User: How does a nanobody grip a mostly helical surface where charged side chains lie among aromatic and aliphatic ones, given that burying a charge costs it its water? The target is the arabinose operon regulatory protein from Actinomycetes, possibly one domain of it.

Target: MTGLAARAAVSPATLHRRFRAQLGTTPLGWLTERRVTLARRLLERGEERLDVVARTSGLGTTANLRTHFRRSTGLTPGEYRRRFTPVP

Starting nanobody: DVQLVESGGGLVQPGGSLRLSCAASGFTSSIRELGWFRQAPGKEREFIGAIHRLLGSTYYAVSEKGRFTISRDNSKNTLYLQMNSLRPEDTAVYYCAAAPNIGAFVRLEPSRYWGQGTLVTVSS

Computed backbone of the complex, before any changes:
């Protein structure tokens, strides 16, 4: 164990506490909010394929998209698209 | 305790511009969206747009594009609505709002907070 290396190290728990204190969320939570924001943009542009939305936004699967999108926005992806996509 | 105080309303001529301000404080970590609504006499409250409190991305009602811009001043927790090319039909009380998510705004759920409003009158 090197004492100098230990002084420079920041444990994952410490990083989480600092991130939460400064941004009010965890690093994963913040990343998830960013991915949902990208998904909102895709739906606003009229993308109808939720598998494309999930993959392009970085949420992976449609199951993950539905779960995180509703948790973050309070709407399903379909509800969001209907309200925020221009009427044809 | 969430506090929202709008200011900047007034009388403006058609074609003019006006910037509304909302001093906002007391947010809990659950509040993710700040936004603007308006209510014209005899009509229902209408969503204008919102800003994600953490990420700063903005979202606008489909019917409201190009004339209104939402921004913020992070150092003072101030939300702005810049309104350009104003028309008489923009006459309304404008409300600042805060909510846990955009769904709470668009469904007008009880979990959101409102300011008292500021009146904008567009008339010659």
């Amino acid at each position: 164990m090197t004492g100098l290396a230990a002084r420079a190290a920041v444990s994952p728990a410490t990083l989480h506490r600092r991130f939460r204190a400064q941004l009010g969320t965890t690093p994963l939570g913040w990343l998830t909010e960013r991915r949902v924001t990208l998904a909102r943009r895709l739906l606003e542009r009229g993308e109808e394929r939720l598998d494309v939305v999930a993959r392009t936004s970085g949420l992976g699967t449609t199951a993950n998209l539905r779960t995180h999108f509703r948790r973050s926005t309070g709407l399903t992806p379909g509800e969001y698209r209907r309200r925020f996509t221009p009427v044809p | 305790d969430v506090q929202l105080v709008e200011s900047g309303g007034g009388l403006v001529q058609p074609g003019g511009s006006l910037r509304l301000s909302c001093a906002a404080s007391g947010f809990t970590s659950s509040i993710r969206e700040l936004g603007w609504f308006r209510q014209a006499p005899g009509k229902e409250r209408e969503f204008i747009g919102a800003i994600h409190r953490l990420l700063g991305s903005t979202y606008y009602a489909v019917s409201e594009k190009g004339r209104f811009t939402i921004s913020r001043d992070n150092s003072k927790n101030t939300l702005y609505l810049q309104m350009n090319s104003l028309r008489p039909e923009d006459t309304a009380v404008y409300y600042c709002a805060a909510a846990p998510n955009i769904g709470a705004f668009v469904r007008l759920e009880p979990s959101r907070y409102w300011g008292q409003g500021t009146l904008v009158t567009v008339s010659s």

Model: It has to balance nonpolar packing against the needs of polar groups. Every structure and outcome here is computed, with nothing measured in a lab. Numbering is sequential along each chain, rather than by an antibody scheme.

User: How do the binder replacements E33Y, Y59Q and G103M together alter recognition?

Model: Predicted recognition worsens greatly. Originally, binder E33 forms a salt bridge with target R40, Y59 rests against target R40 and E44, and G103 shares a backbone hydrogen bond with target T73. The mutant has no reliable placement, and no single replacement can be blamed.

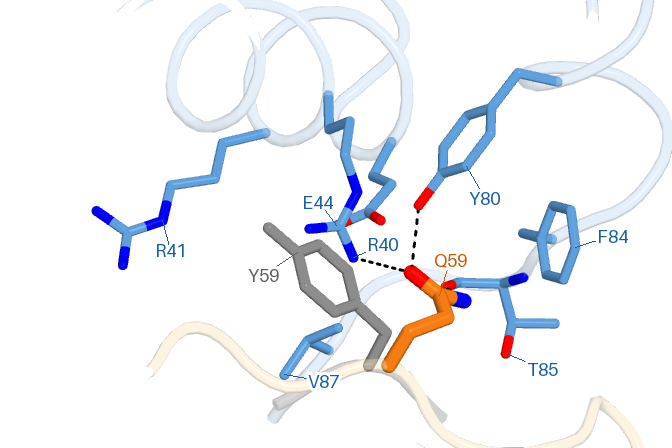
Y59Q is shown near target R40 and E44, with the old side chain gray, the new one orange and target residues blue. Here and below, any dashes link polar atoms that lie close in one sampled model; the text counts only contacts that most of the models share.

User: Is I102Y an improvement or a regression over the start?

Model: A large predicted regression. In CDR3, I102 nestles against target R40, T73, Y80 and F84, its backbone hydrogen-bonded to that of T73. Tyrosine gives no convincing complex, perhaps because its long, polar-tipped ring fits poorly there.

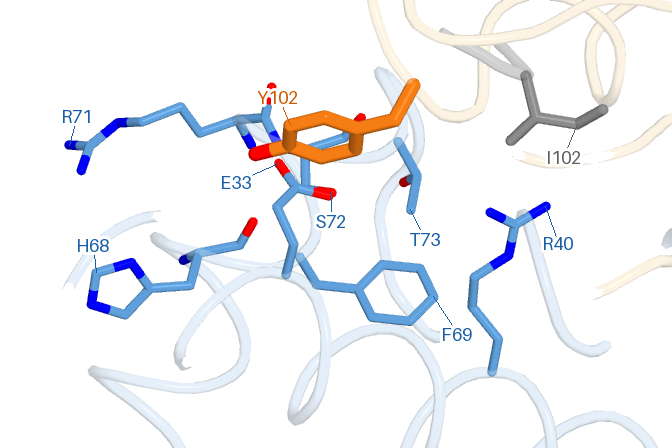
I102Y is overlaid on the earlier pose near target R40, S72 and T73.

User: With I102W, would the complex be more or less stable?

Model: Far less stable, by prediction. Tryptophan also leaves the docking uncertain, suggesting that isoleucine's niche suits a compact aliphatic group better than a broad ring.

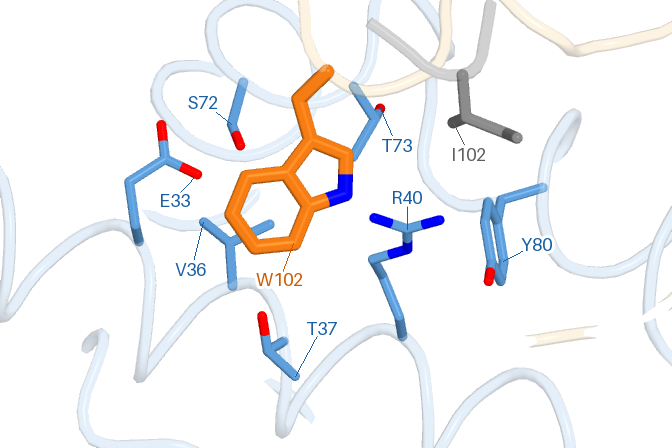
I102W is overlaid on the earlier pose near target R40, T73 and Y80.

User: Is S29Y worth pursuing?

Model: No, it is predicted to bind worse. S29 in CDR1 only grazes target G24, and the mutant cannot be placed reliably. So light a contact does not explain the loss.

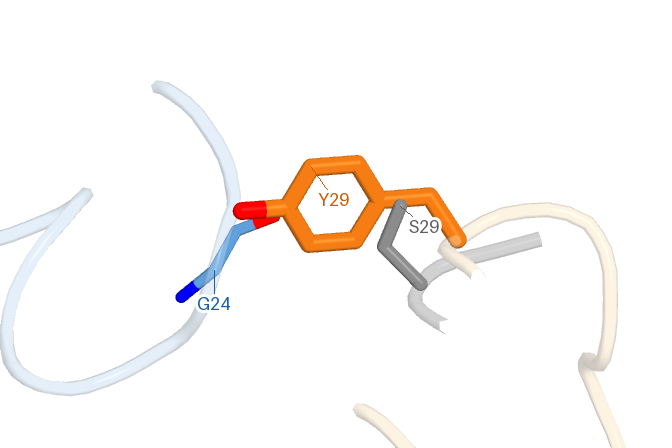
S29Y is shown beside target G24.

User: How does R107S look for binding?

Model: Poor; modelled binding deteriorates sharply. R107 in CDR3 hydrogen-bonds to the backbone of target G74. Serine is probably too short to reach, though the mutant's position is unresolved.

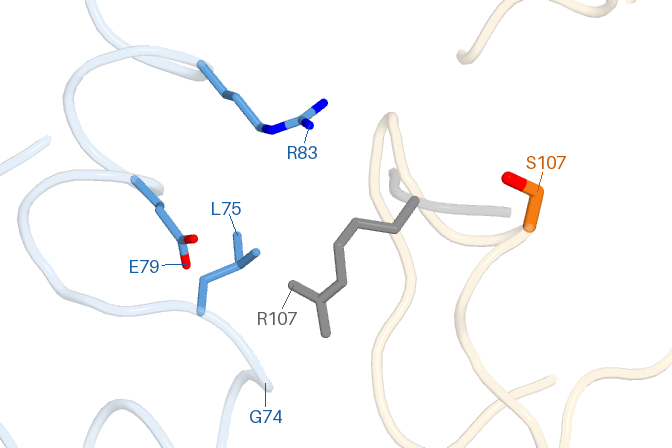
R107S is overlaid on the earlier pose near target G74 and L75.

User: How does G103Y alter recognition?

Model: Predicted recognition worsens greatly, leaving no dependable pose. G103 bonds backbone to backbone with target T73, a close approach that may leave little room for a side chain.

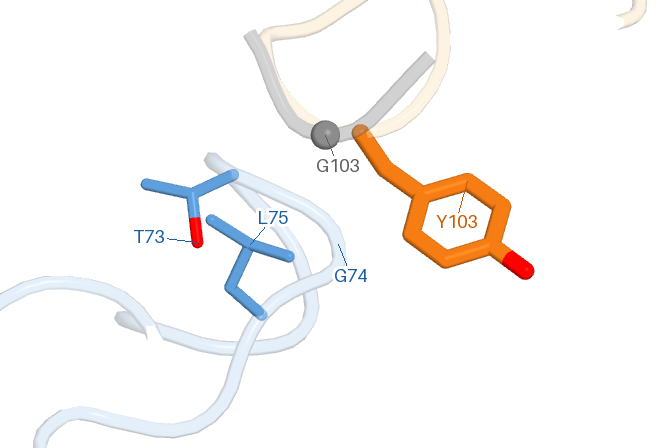
G103Y is shown near target T73, G74 and L75.

User: Is Y59F an improvement or a regression?

Model: A predicted improvement, making this the best design so far. The CDR2 ring still lies against target R40 and E44, while binder H52 gains packing with target E33, and binder L54 with target T25. The hydroxyl appears dispensable in this setting.

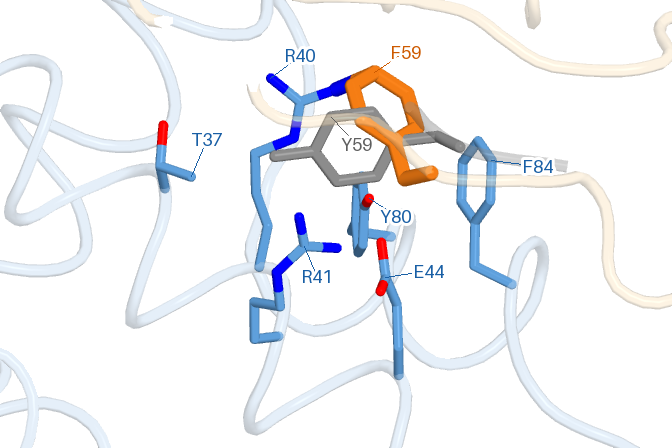
Y59F is shown near target R40, E44 and Y80.

User: If R112I joins Y59F, is the complex more or less stable?

Model: Much less stable, by prediction. R112 in CDR3 has no persistent target contact, yet the mutant loses any reliable placement. The contacts do not explain this.

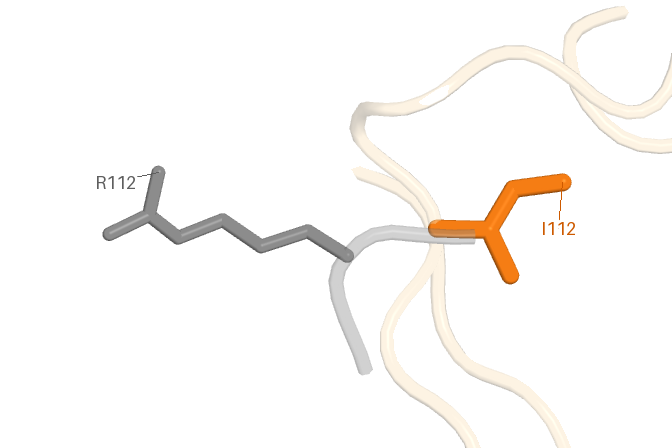
R112I is overlaid on the earlier pose, with no target residue close enough to draw.

User: Is E33L worth pursuing in the Y59F design?

Model: Not for binding, which is predicted to stay about the same, so it is set aside. Binder position 33, in CDR1, loses its salt bridge to target R40, and leucine finds no steady partner. Binder H52 also lets go of target E33. Gains elsewhere may compensate, including backbone hydrogen bonds from binder T58 to target R40 and from binder I102 to target T73.

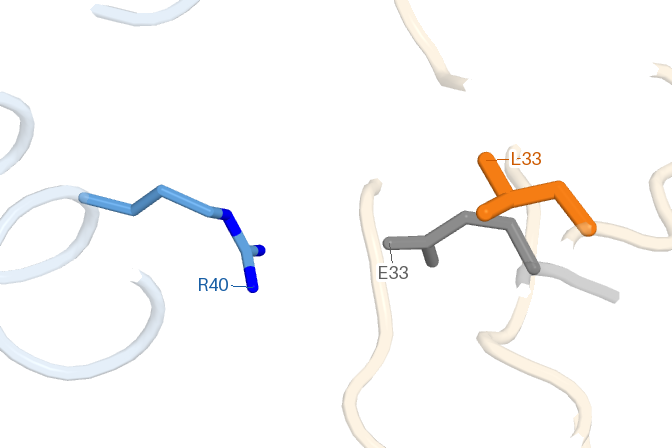
E33L is shown near target R40.

User: How does G103Y look alongside Y59F?

Model: Poor; expected binding again falls steeply. Glycine's backbone bond to target T73 gives way to an uncertain pose, consistent with crowding in both backgrounds.

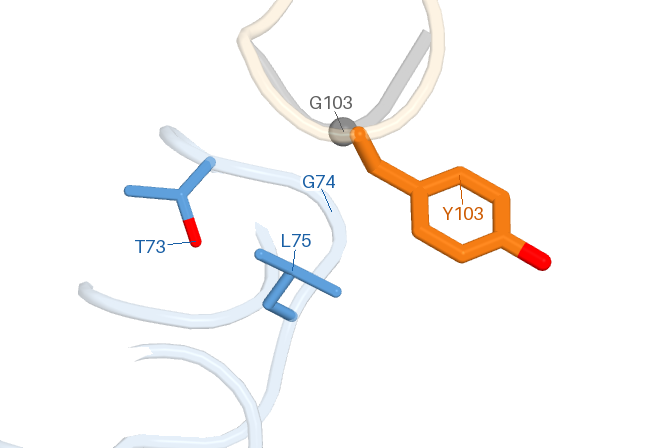
G103Y is shown beside target T73, G74 and L75.

User: How does F59K alter recognition?

Model: Predicted recognition becomes far worse. The ring against target R40 and E44 is gone, and no clear docking emerges. Lysine could in principle pair with target E44, but it lacks a flat face and may be repelled by R40.

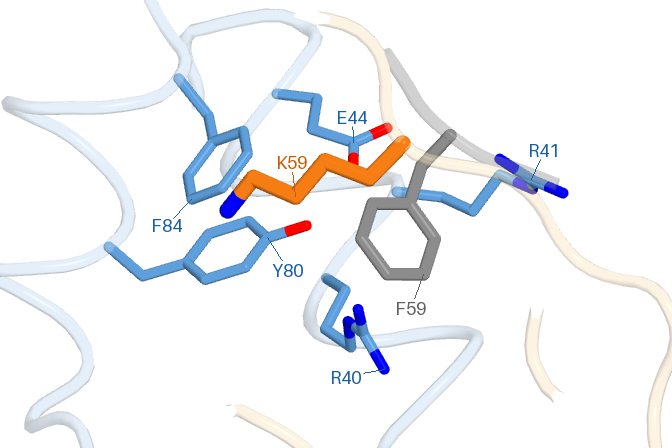
F59K is overlaid on the earlier pose near target R40, R41 and E44.

User: Is I102Y an improvement or a regression over the best design so far?

Model: Again a large predicted regression. Here I102 touches target R40, T73 and F84, whereas the tyrosine mutant has no trustworthy pose. Excess bulk remains a plausible cause.

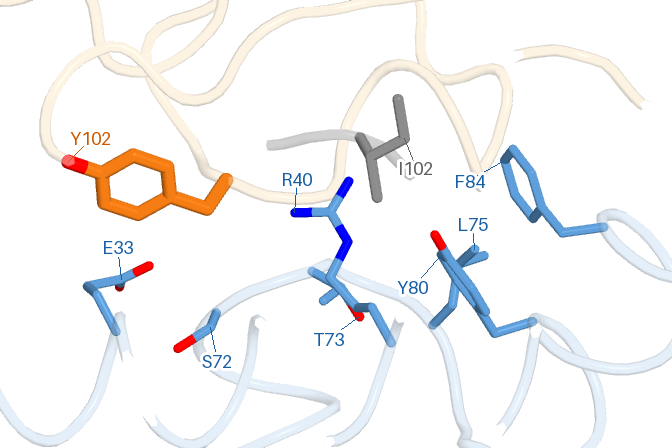
I102Y is overlaid on the earlier pose near target R40, T73 and F84.

User: Would L55F make the complex more or less stable?

Model: More stable, by prediction, so it joins Y59F in the best design so far. In CDR2, phenylalanine keeps leucine's contacts with target W30, E33 and R34 and adds T37. The broader ring may cover this helical patch better. Nearby, binder R32 gains a hydrogen bond to the backbone of target G24, while binder L54 loses contact with target T25 and W30.

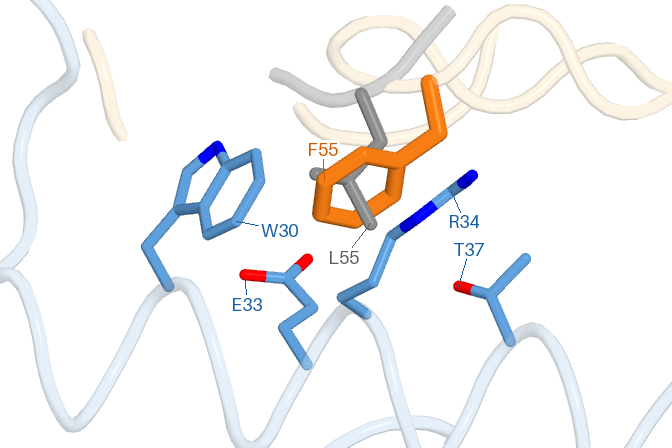
L55F is shown near target W30, E33, R34 and T37.

User: Is a mutant combining E33L, F59Y and R112I worth pursuing?

Model: Yes, it is predicted to bind better, and all three carry forward. Binder position 59 trades target T37, R40 and F84 for R40 and Y80. Neither L33 nor I112 holds a steady contact, and the salt bridges from binder E33 to target R40 and binder R32 to target E33 disappear. Meanwhile, binder F55 reaches target T25, and binder T58 gains a backbone hydrogen bond to target R40.

No single replacement earns the credit. In earlier backgrounds, E33L is neutral, R112I is very harmful and tyrosine trails phenylalanine, so their effects appear to depend on context.

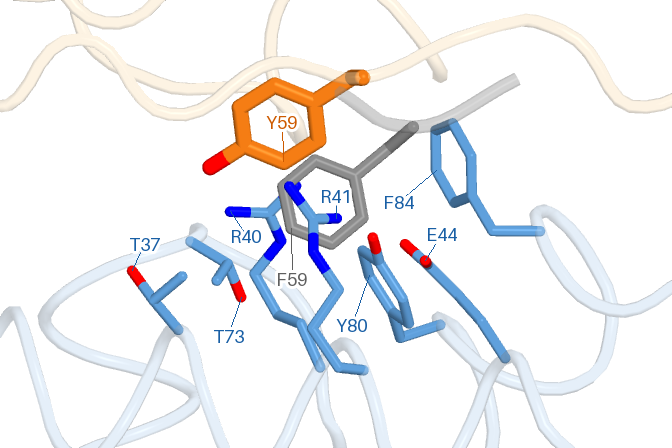
F59Y is shown near target R40, Y80 and F84.

User: How does Y59E look for binding?

Model: Poor; predicted binding deteriorates greatly. Glutamate keeps tyrosine's contacts with target R40 and Y80, adding a salt bridge to the first, a hydrogen bond to the second and packing against F84. However, binder F55 loses target T25, and binder T58 loses its bond to target R40. The new polar contacts may not repay the cost of removing a ring and desolvating a charge.

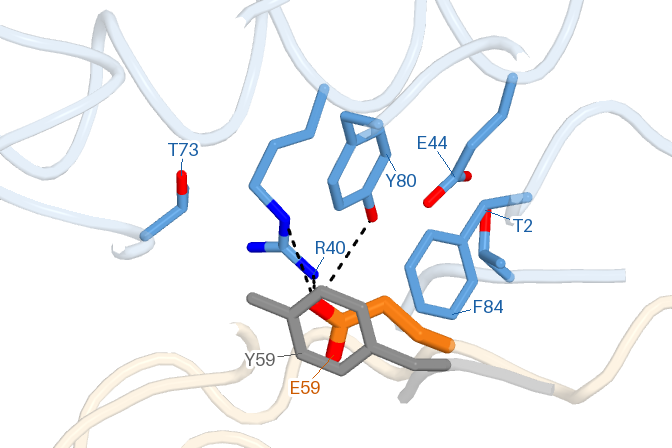
Y59E is shown near target R40, Y80 and F84.

User: How do R32L, Y59Q and V106W together alter recognition?

Model: Predicted recognition worsens greatly. Beforehand, binder R32 just brushes target G24, Y59 meets target R40 and Y80, and V106 sits against target R83 and F84. The mutant has no dependable pose. Losing the ring or crowding valine's site could contribute, but the effects cannot be separated.

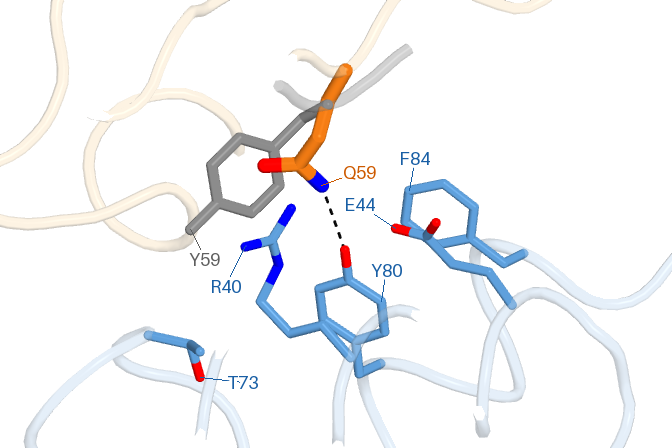
Y59Q is shown near target R40, E44 and Y80.

User: Which design is best overall?

Model: The one carrying E33L, L55F and R112I, with tyrosine back at 59. It is predicted to bind far better than the start, with moderate confidence in its interface.

Its sequence: DVQLVESGGGLVQPGGSLRLSCAASGFTSSIRLLGWFRQAPGKEREFIGAIHRLFGSTYYAVSEKGRFTISRDNSKNTLYLQMNSLRPEDTAVYYCAAAPNIGAFVRLEPSIYWGQGTLVTVSS

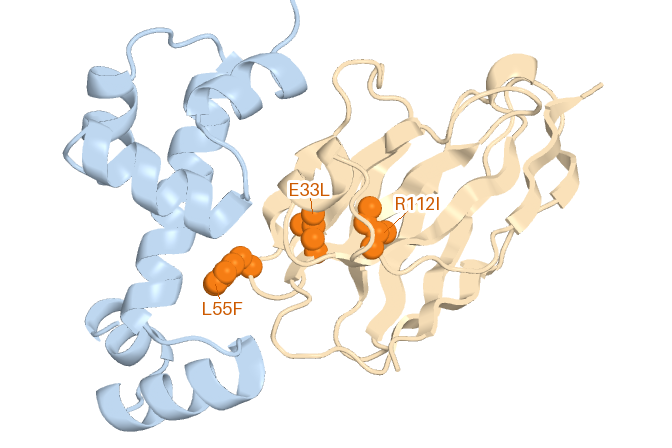
The whole final complex shows the target in pale blue, the binder in pale orange and side chains that differ from the start as orange spheres.

User: What does this target want from a binder?

Model: The predictions favor nonpolar packing supported by hydrogen bonds involving the backbone. In CDR2, they favor phenylalanine at 55 against target W30, and phenylalanine or tyrosine, depending on context, at 59 against target R40. In CDR3, they favor compact isoleucine at 102, glycine at 103 beside target T73, and arginine at 107 reaching target G74. Binder F47, V62 and V106 surround target F84, though none is varied alone.

They disfavor a charge at 59, large rings at 102, tyrosine at 29 or 103, and serine at 107. An added salt bridge is no guarantee of better predicted binding, and each replacement needs judging in the sequence that will carry it.